Student: What surface does this 90-residue minibinder cover on its target, a thioesterase domain-containing protein from Salinisphaera?

The target is: MADNIDKTDPAVRREIAQRFTAAIPHNHAIGLVLVDAGPPAVHTRLAYREAFLGDVEAGLWHTGVATTAADSSCGLAAFLAVPGLEAVATLDLRMDYLRPAVAGRDLDVVARCHHVTGHVAFVTAVLHQGDPDRPTARCTASFMRTGGSVLA

The starting binder is: SEFFLNFLLFFLDFGFLNLMRKKFKGSFEDFVEALKAEMSEENQPFFDKIAKALLEYDKNGGSEKEYKKFKKKAEKAEKEYEEYYKKNNQ

Predicted complex (target, then binder):
Amino acid sequence: MADNIDKTDPAVRREIAQRFTAAIPHNHAIGLVLVDAGPPAVHTRLAYREAFLGDVEAGLWHTGVATTAADSSCGLAAFLAVPGLEAVATLDLRMDYLRPAVAGRDLDVVARCHHVTGHVAFVTAVLHQGDPDRPTARCTASFMRTGGSVLA
Amino acid sequence: SEFFLNFLLFFLDFGFLNLMRKKFKGSFEDFVEALKAEMSEENQPFFDKIAKALLEYDKNGGSEKEYKKFKKKAEKAEKEYEEYYKKNNQ
């Protein structure tokens, strides 16, 4: 697989990213969808639902929902950056919450794997609600390269 | 995992198979062998039941009609795998 599939080809990236985004039951349950696979980054979107609010009175999203969307999107970026169908697993994920995410607006995640070693993929992401220059949060994450296939 | 074939069949939809017929570096037979090589020894025999249907899909032109024939055979194999897995995990 690793030498036979070019994961820098945009058509290949989109088809792989779409299947892995949709195949994970958790992503389907929350409604996370792929907007663009890049390269160089992946872009996902989580449609606003009232159930996502943590502060109903102020109309603010629960930060745990944002964290979940970030973890899924960063994992996809790491998976697309490693060869073939090698499975990855979250090692570390840190969120810096910069602005409240507000009711009535979707949440966009743009994740980029910027470095891959023999054992680890390093990813950063920006979360925003329509203006990427005004992020609601930033994420820094690392993923272990398991050495095994997602098909294993 | 009891969900192995379910996950695999979700992944191998018509769009992905059509893409691999075009973009995989090698023959479609090489692609099918590469898929098998990714799998555990426990799961390889159940993939073999699908592999023939995959090769027929490609040999007959890889059309959506041929994909539907593949899908029916693969779903039958999935049910047999699930029954085997349940029996051997009691």

Tutor: It covers the target's N-terminal loop from M1 to D9, the following helix bearing V12, E15, R19 and A23, and the C-terminal tail around L151. All structures and effects here are a model's predictions, and none is confirmed by experiment. Each design mutates the best binder so far, called the incumbent.

Student: What does G15R do? The glycine only grazes target E15 and R19.

Tutor: It is predicted to be beneficial and joins the incumbent. The arginine lies against target E15 and forms a salt bridge, so pairing opposite charges probably explains the gain.

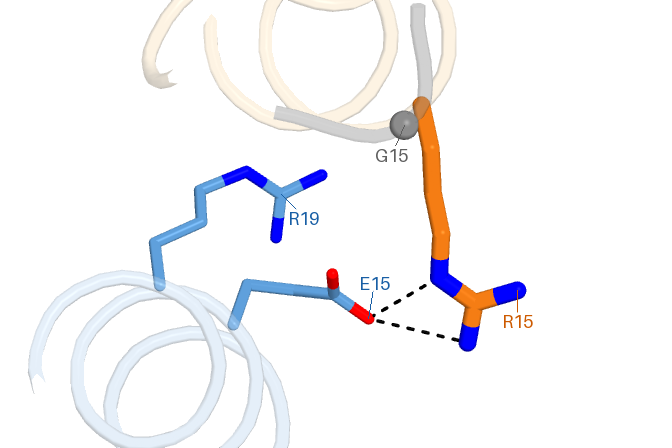
G15R near target E15 and R19, with the old side chain gray, the new one orange and target residues blue. The close-ups each come from a single predicted structure, whose polar contacts are dashed; the description keeps to bonds found in a majority of the models.

Student: And K23F? That lysine rests on target V12 and forms a salt bridge with target D9.

Tutor: This is predicted to be strongly deleterious. No reliable binding arrangement emerges, plausibly because phenylalanine cannot replace the charge pair.

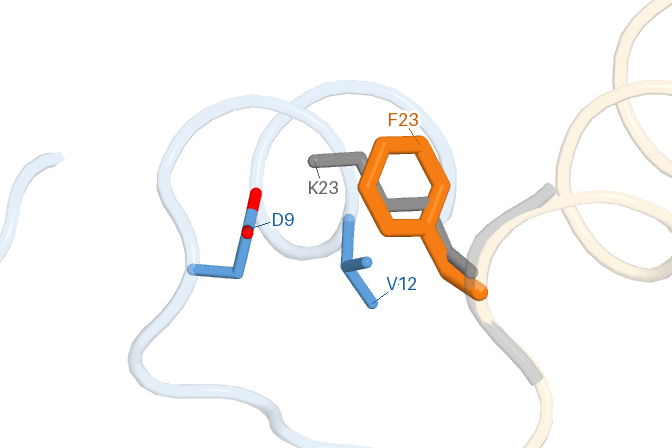
K23F beside target D9 and V12.

Student: Binder F11 contacts target R19, with a backbone hydrogen bond too. How does F11L fare?

Tutor: It is predicted to be neutral, so the incumbent keeps F11. Leucine touches target R19 and F20, suggesting that a smaller hydrophobic side chain can serve here.

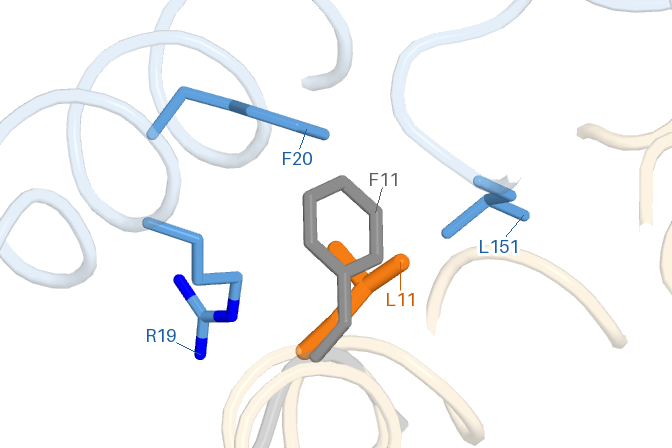
F11L with target R19, F20 and L151.

Student: What about R15G, E29K and E38R together? Binder R15 pairs with target E15, binder E29 has no lasting contact, and binder E38 touches target M1 and L151 while hydrogen bonding to target S149.

Tutor: The combination is predicted to be strongly deleterious, and the binder's placement becomes uncertain. Undoing G15R probably contributes, but the other mutations' shares cannot be separated.

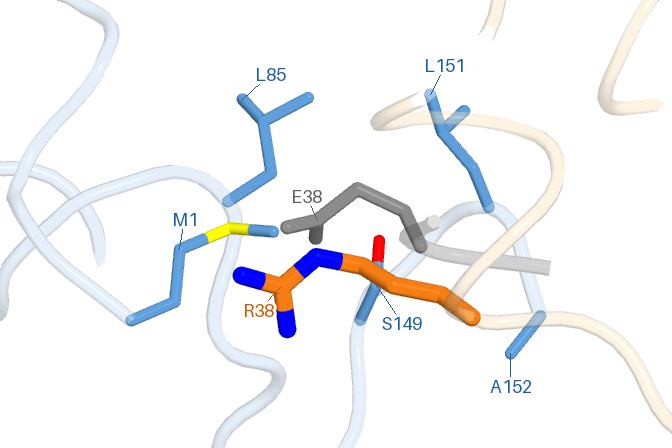
E38R among target M1, L85, S149, L151 and A152.

Student: Binder F16 leans on target R19. What happens with F16D?

Tutor: It is predicted to be strongly deleterious, leaving no dependable complex. Although aspartate could pair with arginine, this position seems to need the ring's broad nonpolar surface.

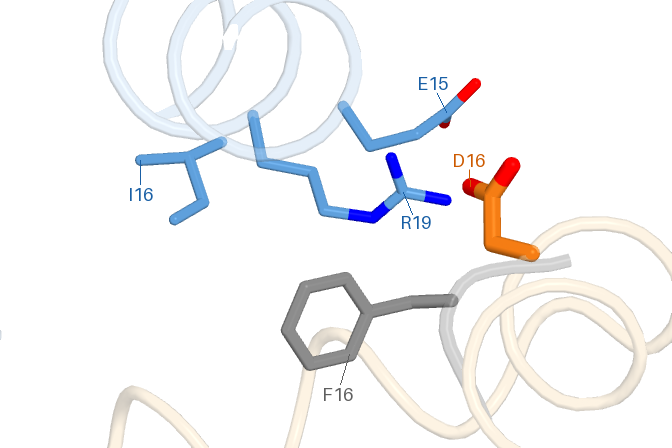
F16D laid onto the earlier design's pose, near target E15, I16 and R19.

Student: Consider K23Y, A34K and L35Y. The lysine meets target D9 and V12, and the other two touch target M1.

Tutor: Together they are predicted to be strongly deleterious. The binder finds no convincing position. Losing the lysine's charge fits the K23F result, though changes beside target M1 may also matter.

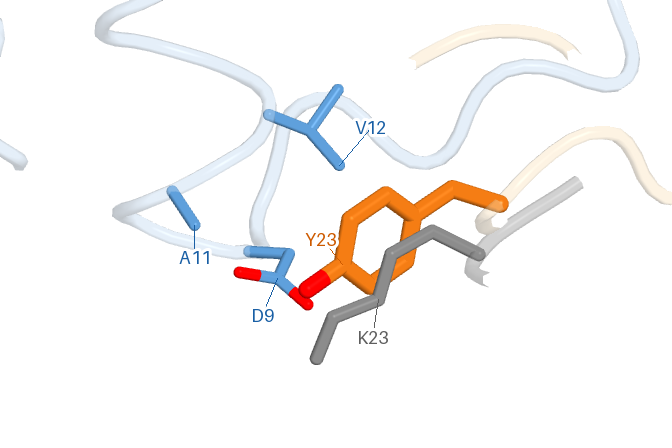
K23Y near target D9, A11 and V12.

Student: How about K25R with E38Y? Binder K25 makes backbone hydrogen bonds with target N4, while binder E38 contacts target M1, S149 and L151.

Tutor: The pair is predicted to be strongly deleterious. Arginine gains a salt bridge with target D6, and tyrosine reaches target G84 and L85. However, the backbone-to-backbone bond to target N4 disappears, as does packing on target M1 from binder positions 35 and 38. Those losses may outweigh the additions.

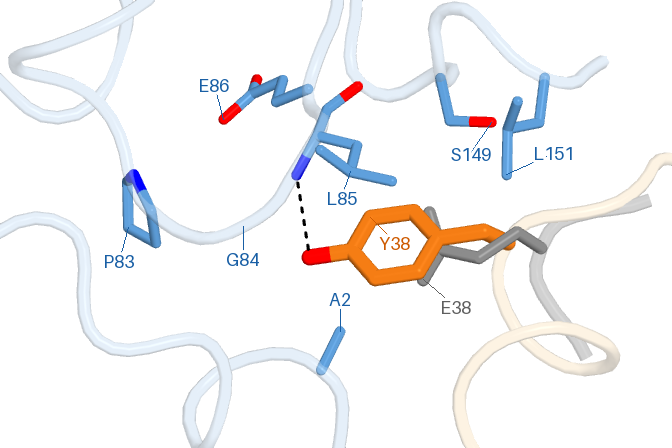
E38Y with target residues including G84, L85, S149 and L151.

Student: What of R15K and L19R? The arginine pairs with target E15, and the leucine covers target A11, V12 and E15.

Tutor: This design is predicted to be strongly deleterious, with no trustworthy pose. R15K preserves the charge, so I suspect the new charge against the target's nonpolar A11 and V12, but neither mutation is tested alone.

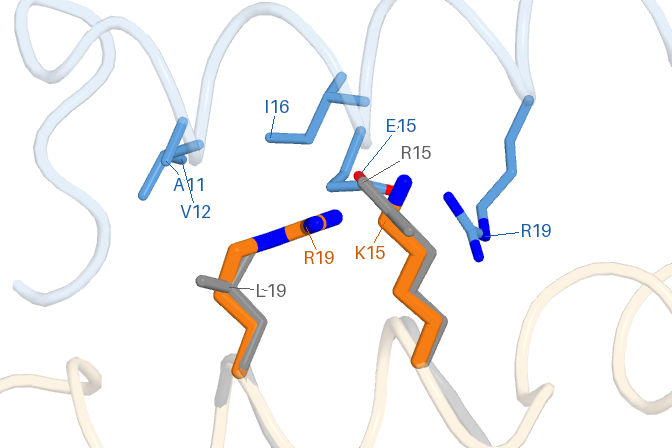
L19R and R15K laid onto the earlier design's pose, near target A11, V12, E15, I16 and R19.

Student: And F14E, R15G and S27N? Of those residues, only the arginine steadily contacts the target, at E15.

Tutor: They are predicted to be deleterious. Glycine scarcely reaches target E15, the other two still make no stable contact, and binder D13 now sits near that same acid. A lost salt bridge and added repulsion could explain it.

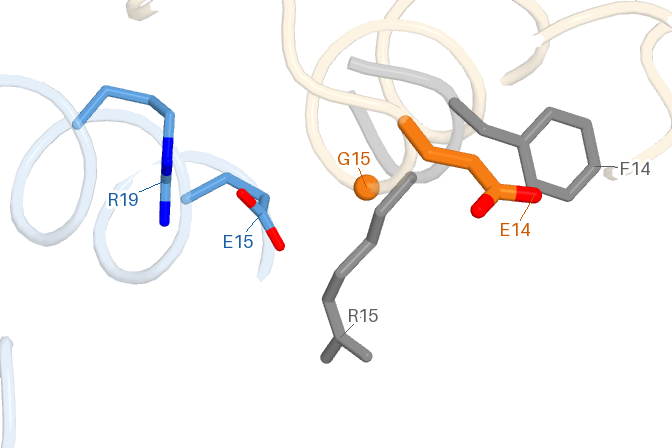
R15G and F14E with target E15 and R19.

Student: Suppose R15G comes with L19F and M39L. Besides the arginine's salt bridge, binder L19 covers target A11, V12 and E15, and binder M39 brushes target L151 and A152.

Tutor: That is predicted to be deleterious. The new phenylalanine keeps the same partners and the new leucine rests on target L151, but apparently they do not offset the missing salt bridge.

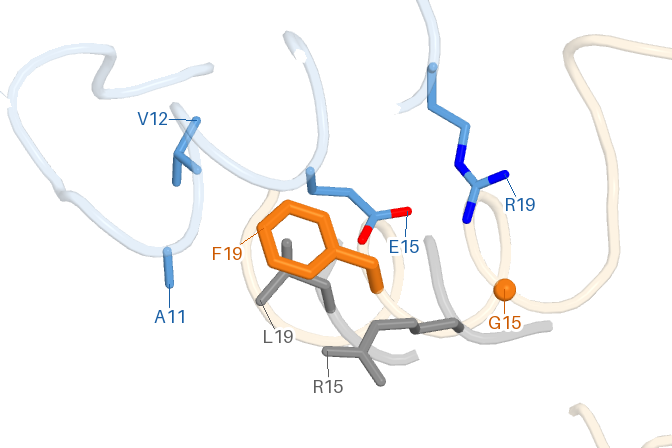
L19F and R15G beside target A11, V12, E15 and R19.

Student: What follows from R15E, E38Y and M39V? The arginine pairs with target E15, the glutamate contacts target M1, S149 and L151, and the methionine skims the target's tail.

Tutor: The set is predicted to be strongly deleterious, and no clear binding mode remains. An acid facing target E15 should be repelled, although the other mutations may share responsibility.

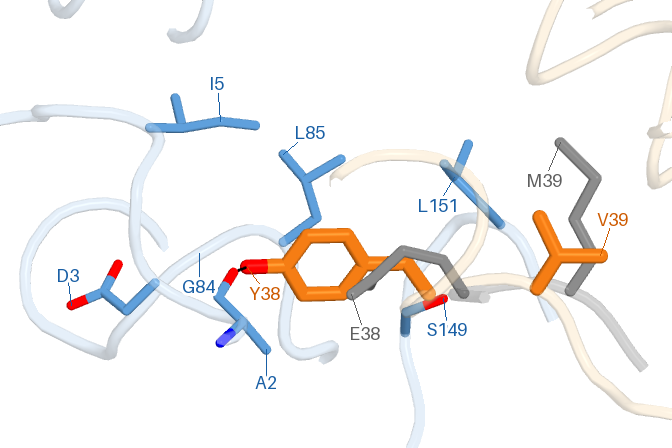
E38Y and M39V with target residues including L85, S149 and L151.

Student: How do F7Y and F11D fare? Binder F7 lies against target A23 and L151, and binder F11 against target R19.

Tutor: They are predicted to be strongly deleterious. Tyrosine makes no persistent contact, and aspartate keeps only the backbone hydrogen bond to target R19. Making this face more polar probably undermines its packing.

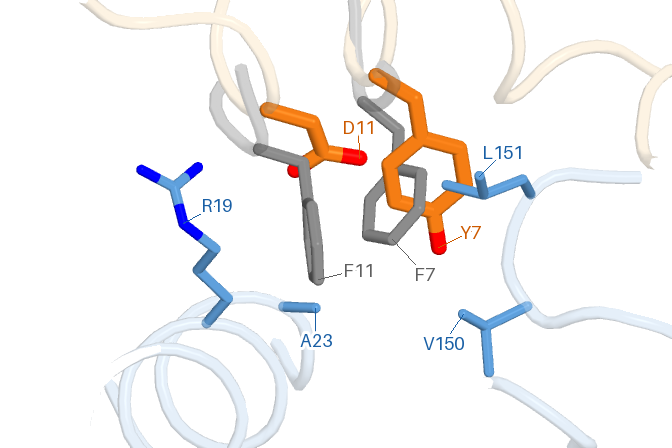
F11D and F7Y near target R19, A23, V150 and L151.

Student: What about L9F with F10S? Binder L9 has no regular partner, while binder F10 touches target R19, A22 and A23.

Tutor: The pair is predicted to be beneficial, and both enter the incumbent. Binder F9 stays uninvolved, while serine contacts target R19 and makes a backbone hydrogen bond to it. Binder F3, F4 and N6 gain contacts with target P25, L151 and A23, respectively. A smaller residue may let the helix settle differently, though neither mutation is isolated.

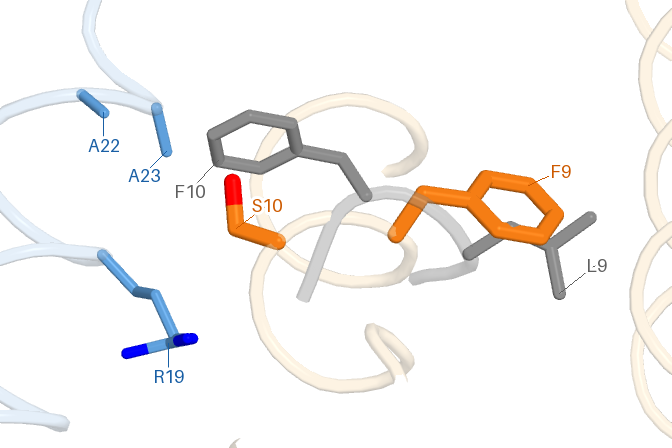
F10S and L9F with target R19, A22 and A23.

Student: Binder F16 now lies against target E15, I16 and R19. What does F16E do?

Tutor: It is predicted to be strongly deleterious, and the binder cannot be placed reliably. As with aspartate, the likely cost is lost nonpolar packing plus an acid near target E15.

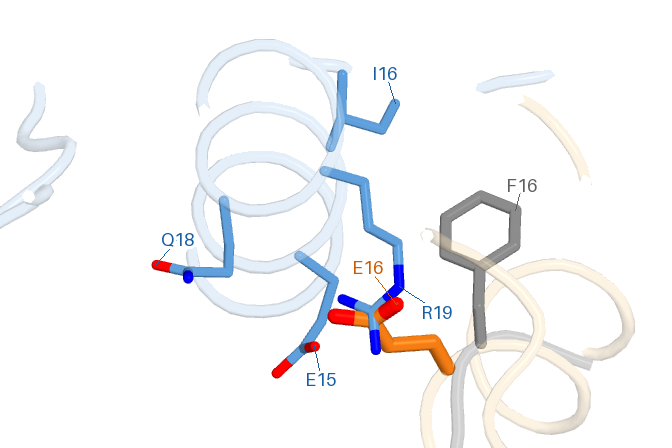
F16E laid onto the earlier design's pose, near target E15, I16, Q18 and R19.

Student: And M39A, where methionine only brushes target L151 and A152?

Tutor: That is predicted to be strongly deleterious. Alanine just grazes target A152, and the binder's first helix exchanges contacts, gaining some on the target's tail while losing others to target R19, F20 and A23. The local contacts do not explain so large an effect.

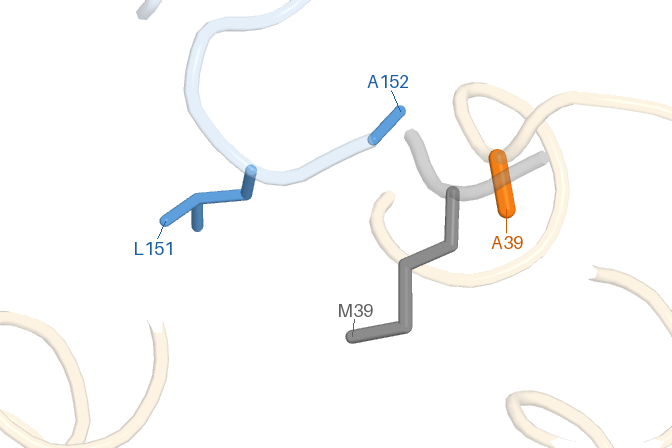
M39A beside target L151 and A152.

Student: What about D13E, F14E and Y85K? The aspartate forms a salt bridge with target R19, and the other two lack stable contacts.

Tutor: The trio is predicted to be beneficial and enters the incumbent. Binder E13 keeps the bridge, while binder E14 and K85 remain uninvolved. Binder E2 takes over target P25 from binder F3, which gains target F20 and A23. Glutamate's longer reach may help, but no single mutation can be credited.

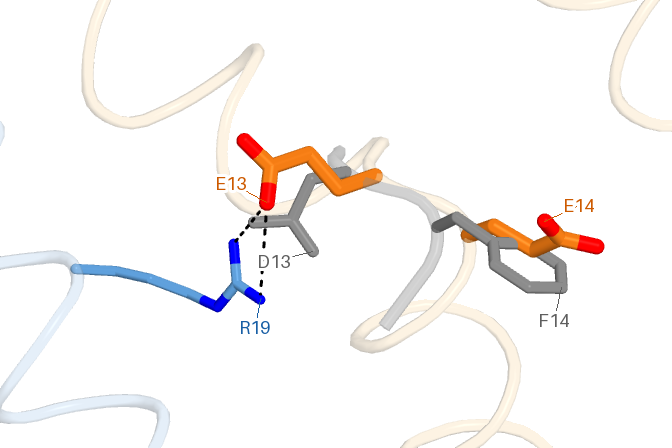
D13E and F14E near target R19.

Student: Which design is best overall?

Tutor: This incumbent, carrying L9F, F10S, D13E, F14E, G15R and Y85K. It is predicted to be far better than the start, with a confidently modelled interface.

Its sequence is: SEFFLNFLFSFLEERFLNLMRKKFKGSFEDFVEALKAEMSEENQPFFDKIAKALLEYDKNGGSEKEYKKFKKKAEKAEKEYEEYKKKNNQ

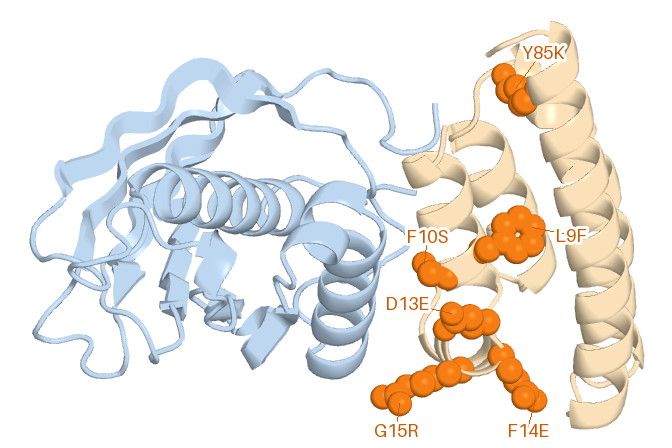
The whole final complex, with the target pale blue, the binder pale orange and side chains that differ from the start as orange spheres.

Student: So what does this target want from a binder?

Tutor: The predictions favor a hydrophobic face edged with complementary charges. Binder F3, F4, F7 and F11 cover the target's helix and tail, with leucine also tolerated at 11, while binder F16 and L19 lie along that helix. Around them, binder R15 pairs with target E15, binder K23 with target D9, and an acid at binder position 13 with target R19. Small serine suits binder position 10, at least alongside L9F.

They also favor keeping binder K25's backbone bonds to target N4, binder E38's hydrogen bonds to the target's tail, and binder M39 despite its light contact. They disfavor acids at binder position 16, aromatics at 23 and loss of the positive charge at 15. On evidence from combined mutations only, they also argue against polar replacements at binder positions 7, 11 and 19, and arginine or tyrosine at 38.